Client: My target is a Uma2 family endonuclease from Chloroflexota: MAEITWDLLIAADEAGIKLEIVNGLTTWETFPAARHQKAVYRIQQTIHRIEQSIKPGTNDSSCGCYHYADIYIRFPDGSFKRPDISVYCQDLEDSDEATSEIPEAVIEVVSKGYEAKDAEPSRLFYLSQGVKDVIVYDPVTQAVSHTRRSGTKRLVSPVTILLECGCQAIV

My starting binder is this nanobody: QVQLQESGGGLVQAGGSLRLSCAASGSVSSFSSVGWYRQAPGKQREFVAISIGIYNLYAGSVKGRFTISRDNAKNTVYLQMNSLEPEDTAVYYCNVEHAGRAYWGQGTQVTVSA

Computed backbone of the complex, before any changes:
């Protein structure tokens, strides 16, 4: 078994390729288009803490709802993913390497050539690694899927999504 | 199922060249990726070169000296290694991905003497 090193991911990034590694297998995408980037930007602007989730005396009632675009995450099984948007309750430390912190939620925006149907393995992967909410949005069809351990809901954008961590996003 | 067989390794003096070959039992044009990794004694296996789609990617330590290629007619993947250095001494492994699975060769020894 060969471990995929950070050097491979750096080489891919230098070539303009978004490379992800799941269970030792590679997947890749080329440059994102404006439609994809507009959707990512729009969604990120809507992410904030739900005021009703703050109750006196509850533990960790103040999720910070920090969110990052397009960062590498190293998961416990050694896989590397680079989701379009990742949501965290605490701010990440600055680093030039992938974070090992598991996000509360990920939001993927389907790009041209990569349909929402092709995201099923990614949804199952994220849940298996401890991500609580996985959202996939197709900006062409306006289809939204919201997946939790309990199952997947199929929705139509625009839609407000309430995350388990106490944050909300309008997809 | 894909079977891979590396060849072309051997002993070479620093500054020399070798071409490694990886013969595949399947069509190399159908592989989603093909690549070369290496492992020196006592070290972890490390990335050397990979061909994904139209892109060829290289580890920084070999960039400019090594070239990966495919020959679809011969169902063979190559690694041309020029300007070899003693630090390139390792067992070199061919790797391919096909139909959601990764396959590895048994490796070929490359030894670069000072």
């Amino acid at each position: 078994m060969a471990e995929i090193t950070w050097d491979l991911l750096i080489a891919a990034d230098e070539a303009g390729i978004k490379l992800e590694i799941v269970n030792g297998l590679t997947t890749w995408e080329t440059f994102p288009a404006a439609r994809h980037q507009k959707a990512v930007y729009r969604i990120q602007q809507t992410i904030h803490r739900i005021e009703q989730s703050i109750k006196p005396g509850t533990n960790d009632s103040s999720c910070g709802c920090y969110h990052y675009a397009d960062i590498y995450i190293r998961f416990p099984d050694g896989s590397f993913k680079r989701p379009d948007i990742s949501v965290y309750c605490q701010d990440l430390e600055d680093s030039d390497e992938a974070t090992s912190e598991i996000p509360e939620a990920v939001i993927e925006v389907v790009s041209k050539g990569y349909e929402a149907k092709d995201a099923e393995p990614s949804r199952l992967f994220y849940l298996s690694q401890g991500v609580k909410d996985v959202i996939v949005y197709d900006p062409v069809t306006q289809a939204v899927s919201h997946t939790r351990r309990s199952g997947t809901k199929r929705l139509v954008s625009p839609v407000t999504i309430l995350l388990e961590c106490g944050c909300q996003a309008i997809v | 199922q894909v079977q891979l067989q590396e060849s072309g390794g051997g002993l070479v003096q620093a500054g020399g060249s070798l071409r490694l070959s990886c013969a595949a039992s399947g069509s190399v044009s159908s592989f989603s990726s093909v690549g070369w990794y290496r492992q020196a004694p006592g070290k972890q296996r490390e990335f050397v070169a990979i061909s994904i789609g139209i892109y060829n990617l290289y580890a920084g330590s070999v960039k400019g000296r090594f070239t990966i290629s495919r020959d679809n007619a011969k169902n063979t993947v190559y690694l041309q290694m020029n300007s070899l250095e003693p630090e390139d001494t390792a067992v070199y492994y061919c790797n391919v991905e096909h139909a959601g699975r990764a396959y590895w060769g048994q490796g070929t020894q490359v030894t670069v003497s000072a």

Where do they meet?

Consultant: The structures and outcomes here all come from computational prediction of the interface, not from measurement. Numbering runs sequentially along each chain, with no antibody scheme.

The site is largely nonpolar. The binder's framework residue Tyr37 rests on target Ile4, and Phe47 on the helical Asp7 and Leu8. In CDR2, Ile52 meets target Trp28, Tyr55 lies against target Ile17, Trp28 and Thr30, and Leu57 covers target Ala11, Ala12 and Ile17. In CDR3, Glu97 sits against target strand residues Leu25 and Thr26, hydrogen bonding to the latter's backbone and side chain. Framework Lys63 forms a salt bridge with target Glu14.

Client: Taking that as the reference, rate S33G: helps, hurts, or neutral?

Consultant: Neutral, by prediction. Ser33 in CDR1 only grazes target Thr26, and glycine makes no lasting contact, so the serine seems to contribute little. The reference stays.

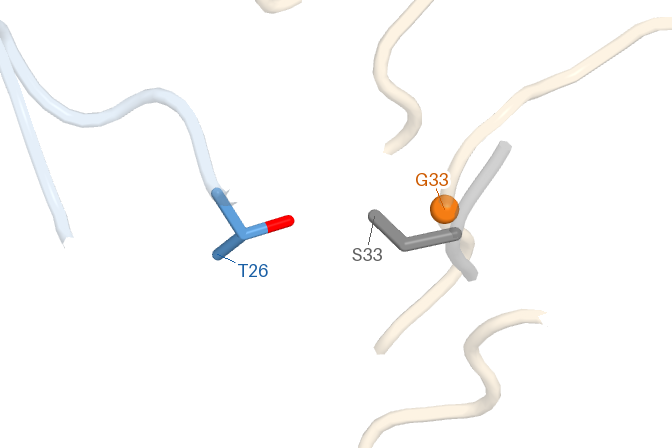
S33G beside target Thr26, with the old side chain gray, the new one orange and target residues blue. The close-ups each come from a single predicted structure, whose polar contacts are dashed; some don't hold up in repeat predictions, and the text doesn't count them.

Client: If Y55R were made, would binding suffer?

Consultant: Yes, predicted binding suffers. The tyrosine lies against target Ile17, Trp28 and Thr30, whereas the arginine design cannot be placed reliably. A charged group probably suits this mostly nonpolar patch poorly.

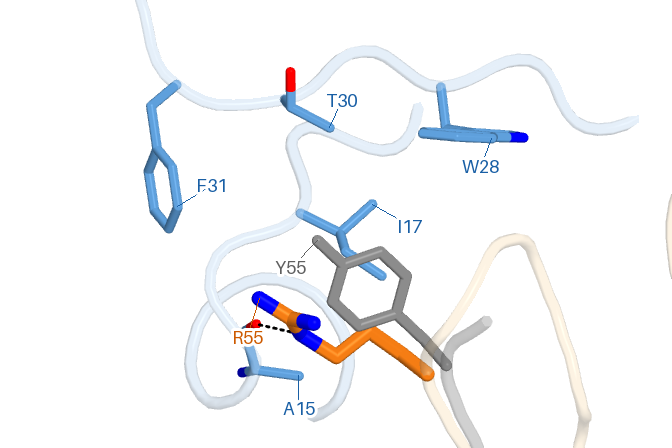
Y55R with target Ile17, Trp28 and Thr30.

Client: Do G53L, Y55I, L57W and Y58K together make a better or a worse binder?

Consultant: A far worse one, as modelled. In the reference, Tyr55 and Leu57 supply packing, while Gly53 and Tyr58 just brush target Trp28 and Ala11, respectively. The new design has no dependable binding position. Extra bulk at 53 and 57 might crowd the interface, but no single mutation can be blamed.

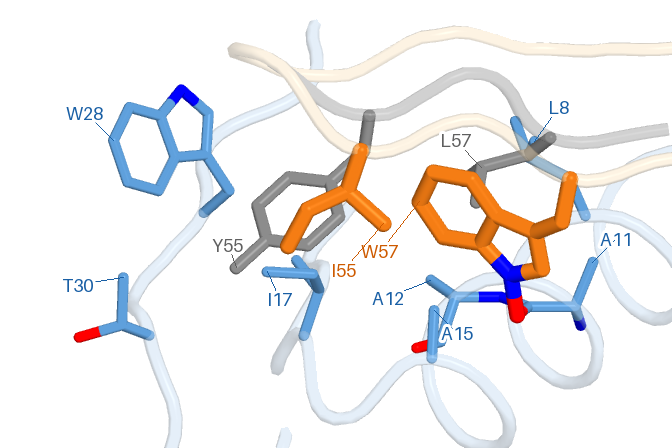
L57W and Y55I with target Leu8, Ala11, Ala12, Ile17 and Trp28.

Client: How does Y55F rate?

Consultant: Neutral in the predictions, so the reference keeps tyrosine. Phenylalanine still leans on target Ile17 and Trp28, although the contact with Thr30 goes. That contact and the hydroxyl both appear dispensable.

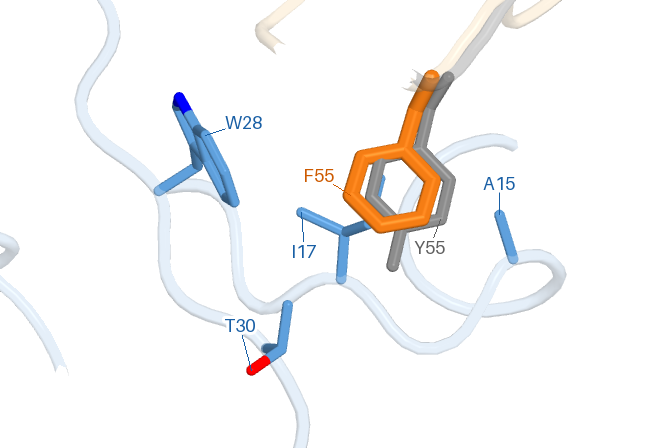
Y55F near target Ile17, Trp28 and Thr30.

Client: Would binding suffer with Y55Q?

Consultant: Yes, it is expected to. With glutamine replacing the ring on target Ile17, Trp28 and Thr30, no convincing pose emerges. Glutamine is uncharged, which suggests that losing nonpolar surface here is costly even without adding a charge.

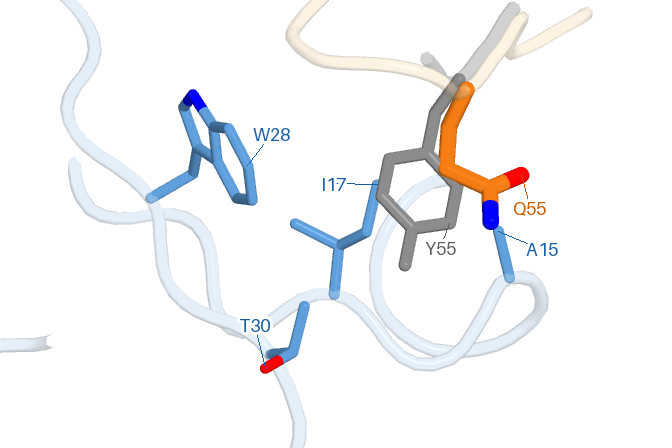
Y55Q alongside target Ile17, Trp28 and Thr30.

Client: Is the binder better or worse with I52E?

Consultant: Far worse, the predictions say. Ile52 rests on target Trp28, and with glutamate the binder's placement becomes uncertain. Burying a carboxylate there would strip away its water, probably with little in return.

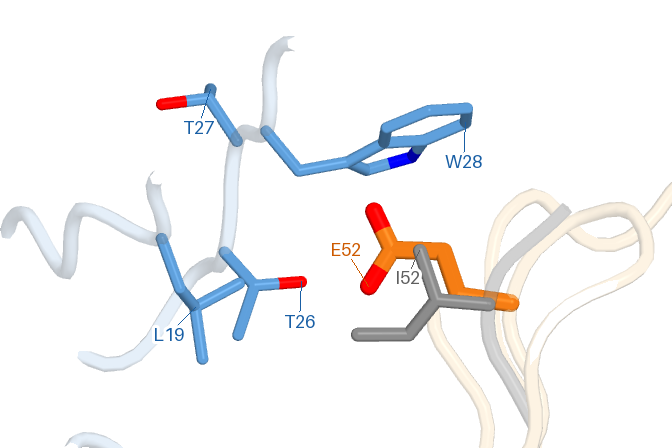
I52E laid onto the earlier design's pose, with target Leu19, Thr26 and Trp28.

Client: Rate Y55D, E97S, G100R and R101Q as a set.

Consultant: They hurt predicted binding. The set replaces both the Tyr55 ring and Glu97, which hydrogen bonds to target Thr26. Binder Gly100 and Arg101 only skim target Leu25. No reliable pose results, and while the first two losses are plausible causes, their effects cannot be separated from the rest.

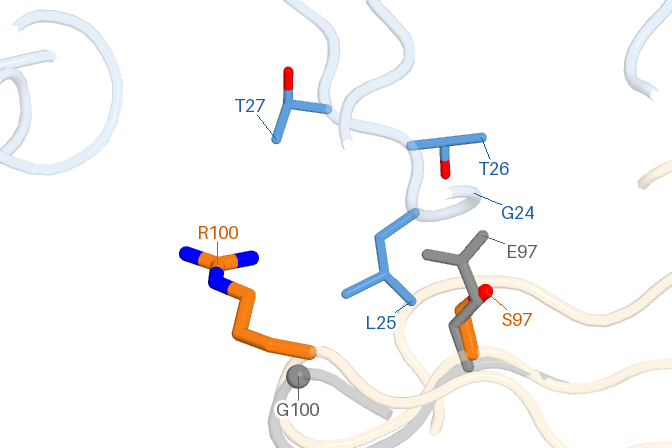
E97S and G100R laid onto the earlier design's pose, with target Leu25 and Thr26.

Client: If I52P were made, would binding suffer?

Consultant: Yes, modelled binding suffers, and the starting design remains the reference. Isoleucine's contact with target Trp28 gives way to an uncertain pose. Proline has less reach and restricts the backbone, so it may fit poorly or distort CDR2.

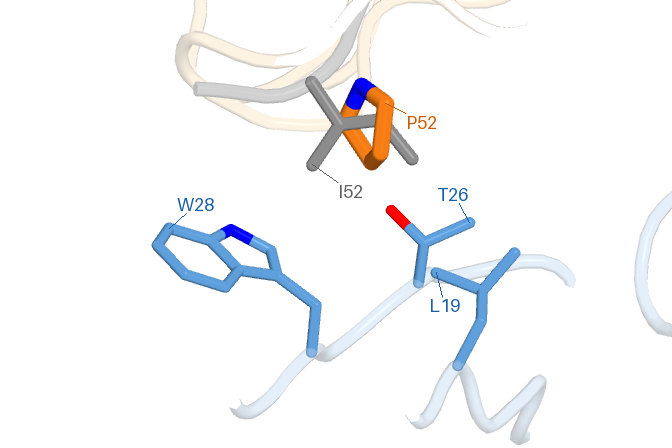
I52P with target Leu19, Thr26 and Trp28.

Client: Does S33T give a better or a worse binder?

Consultant: A better one by prediction, and it becomes the reference. Where serine hardly reaches target Thr26, threonine hydrogen bonds to it. Its extra methyl may hold the hydroxyl in a useful orientation. The gain comes despite losing the salt bridge from binder Lys63 to target Glu14.

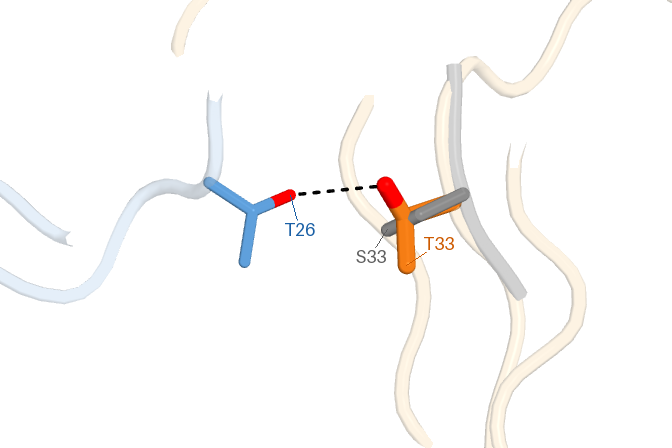
S33T next to target Thr26.

Client: On that reference, do I50V, Y55V, G100V and R101Q help, hurt or make no difference?

Consultant: They are predicted to help, and all four join the reference. Val50 keeps isoleucine's contact with target Leu8. Val55 only brushes target Ala15 and Ile17, giving up the ring's packing on Ile17 and Trp28, while positions 100 and 101 still just graze target Leu25.

Elsewhere, binder Ile52 gains target Ile17, Ile54 gains target Trp28 and Leu57 gains target Leu8, though Arg45 leaves target Ile4. A smaller nonpolar residue at 55 may let its neighbours settle closer, but the credit belongs to the whole set.

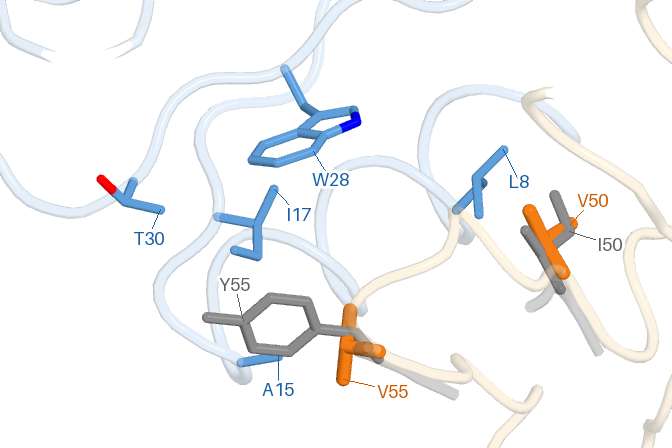
Y55V and I50V with target Leu8, Ala15, Ile17 and Trp28.

Client: Would binding suffer under T33N, L57I, Y58K and V100R?

Consultant: Yes, severely, as computed. Asn33 keeps the hydrogen bond to target Thr26. Ile57 holds target Ala11 and Ala12 but loses Leu8, Lys58 drops a faint contact with target Ala11, and Arg100 merely skims target Leu25 and Pro121. Binder Ile54 also leaves target Trp28, while Ile52 trades target Ile17 for Leu19 and Val55 settles on Ile17. The lost packing may outweigh the gains, though no mutation is isolated.

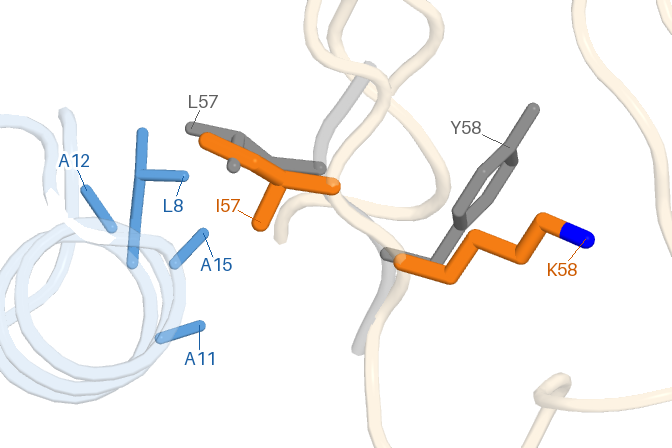
L57I and Y58K with target Leu8, Ala11 and Ala12.

Client: Better or worse with T33V, V50M, I54Y and V100A?

Consultant: Worse in the predictions, so the reference stands. Val33 has no hydroxyl to bond with target Thr26, and Tyr54 loses isoleucine's hold on target Trp28. Met50 still meets target Leu8, and Ala100 stays marginal. Binder Val55 takes over target Ile17 from Ile52, and Leu57 leaves target Leu8. Any of these losses could contribute.

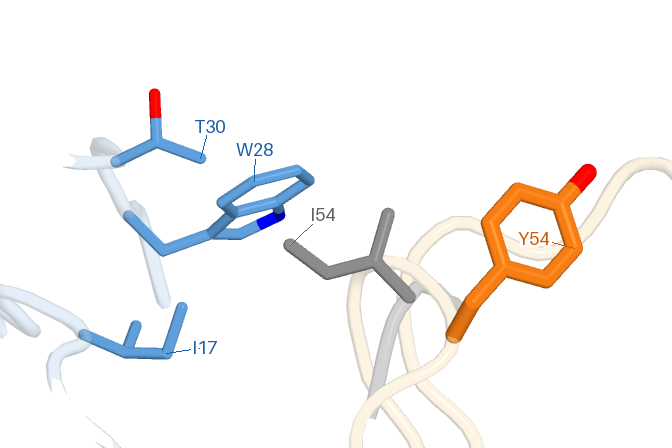
I54Y with target Ile17, Trp28 and Thr30.

Client: Rate I52L: helps, hurts, or neutral?

Consultant: It helps predicted binding and is carried into the reference. Isoleucine touches target Ile17 and Trp28, while leucine keeps only Trp28, so the contacts do not explain the gain. Leucine branches farther from the backbone and may simply fit more comfortably.

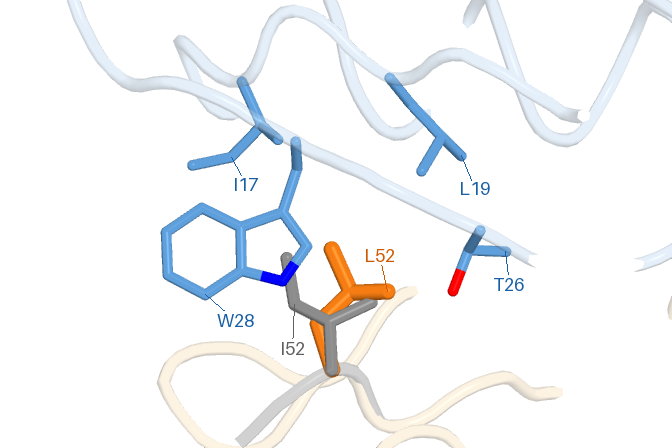
I52L among target Ile17, Leu19, Thr26 and Trp28.

Client: If E97Q were made, would binding suffer?

Consultant: Yes, predicted binding falls, so Glu97 stays. Glutamine keeps the packing on target Leu25 and Thr26 and the hydrogen bonds to Thr26, so the local contacts give no explanation. A charged carboxylate may accept those bonds more strongly than an amide. Farther away, binder Leu57 loses target Leu8 as Leu52 gains target Ile17, which could also matter.

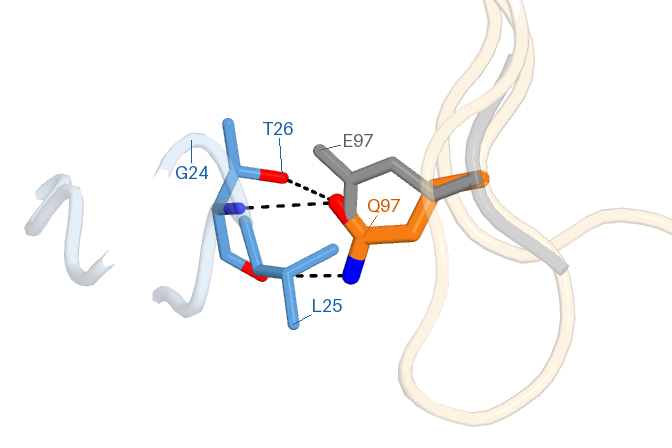
E97Q beside target Gly24, Leu25 and Thr26.

Client: Does L52F turn this into a better or a worse binder?

Consultant: A far worse one, as modelled. Phenylalanine keeps target Trp28 and adds Leu19, and binder Arg45 regains target Ile4, but Leu57 comes off target Leu8. The larger, rigid ring may nudge the binder out of its fit. Touching more residues need not mean fitting better.

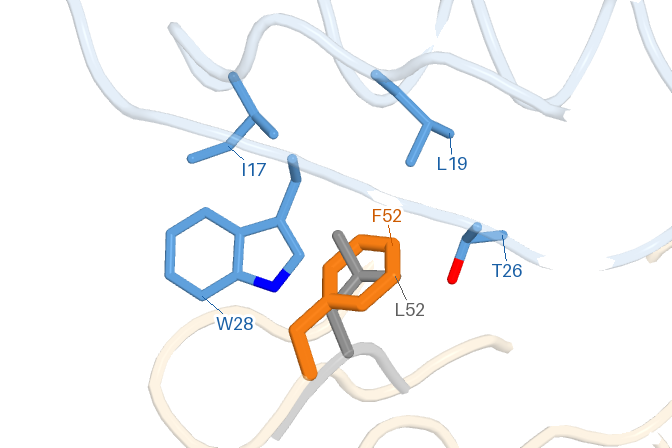
L52F with target Ile17, Leu19, Thr26 and Trp28.

Client: How would you rate T33I?

Consultant: It hurts, by prediction, and Thr33 is kept. Isoleucine presses against target Thr26 but cannot hydrogen bond to it. New contacts from binder Leu52 to target Ile17 and Leu19 do not compensate, which suggests that threonine's hydroxyl matters.

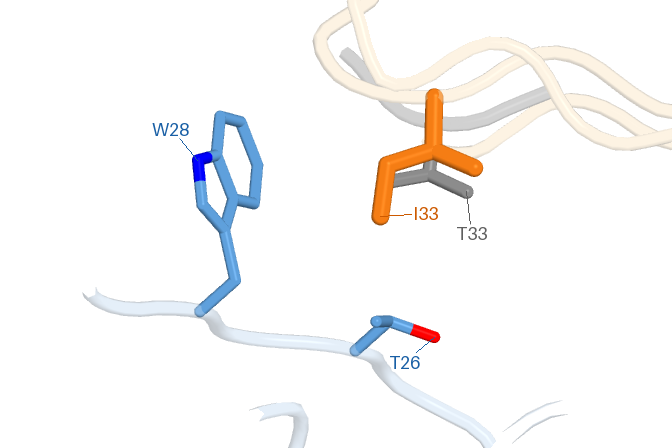
T33I near target Thr26 and Trp28.

Client: Which design comes out best overall?

Consultant: The one carrying S33T, I50V, I52L, Y55V, G100V and R101Q. It is predicted to bind far better than the start, with a confidently modelled interface. Its sequence is: QVQLQESGGGLVQAGGSLRLSCAASGSVSSFSTVGWYRQAPGKQREFVAVSLGIVNLYAGSVKGRFTISRDNAKNTVYLQMNSLEPEDTAVYYCNVEHAVQAYWGQGTQVTVSA

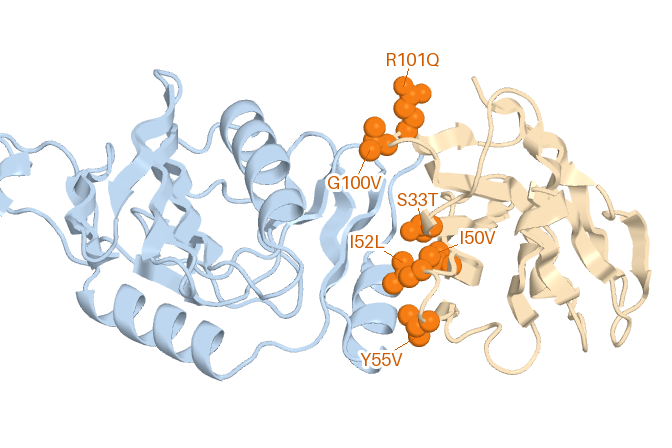
The whole final complex, with the target pale blue, the binder pale orange and side chains that differ from the start as orange spheres.

Client: What does this target want from a binder?

Consultant: The predictions favor well-fitted nonpolar packing beside a polar anchor. On the target helix, binder Phe47 covers Asp7, Leu8 and Ala11, Val50 meets target Leu8, and Leu57 spans target Leu8, Ala11 and Ala12. Binder Leu52 and Ile54 rest on target Trp28. The anchor is target Thr26, hydrogen bonded by the binder's Thr33 hydroxyl and Glu97 carboxylate. Framework Arg45 and Trp104 add contacts with target Met1 and Ala2.

At binder position 52, they favor a medium aliphatic side chain, with leucine ahead of isoleucine, and disfavor glutamate, proline and phenylalanine. Position 55 accepts an aromatic ring, or valine alongside its companion mutations, but fares poorly with arginine or glutamine. They also argue against trading Thr33 for a purely nonpolar residue or Glu97 for its amide, and suggest caution with any mutation that pulls Leu57 off target Leu8 or Ile54 off target Trp28.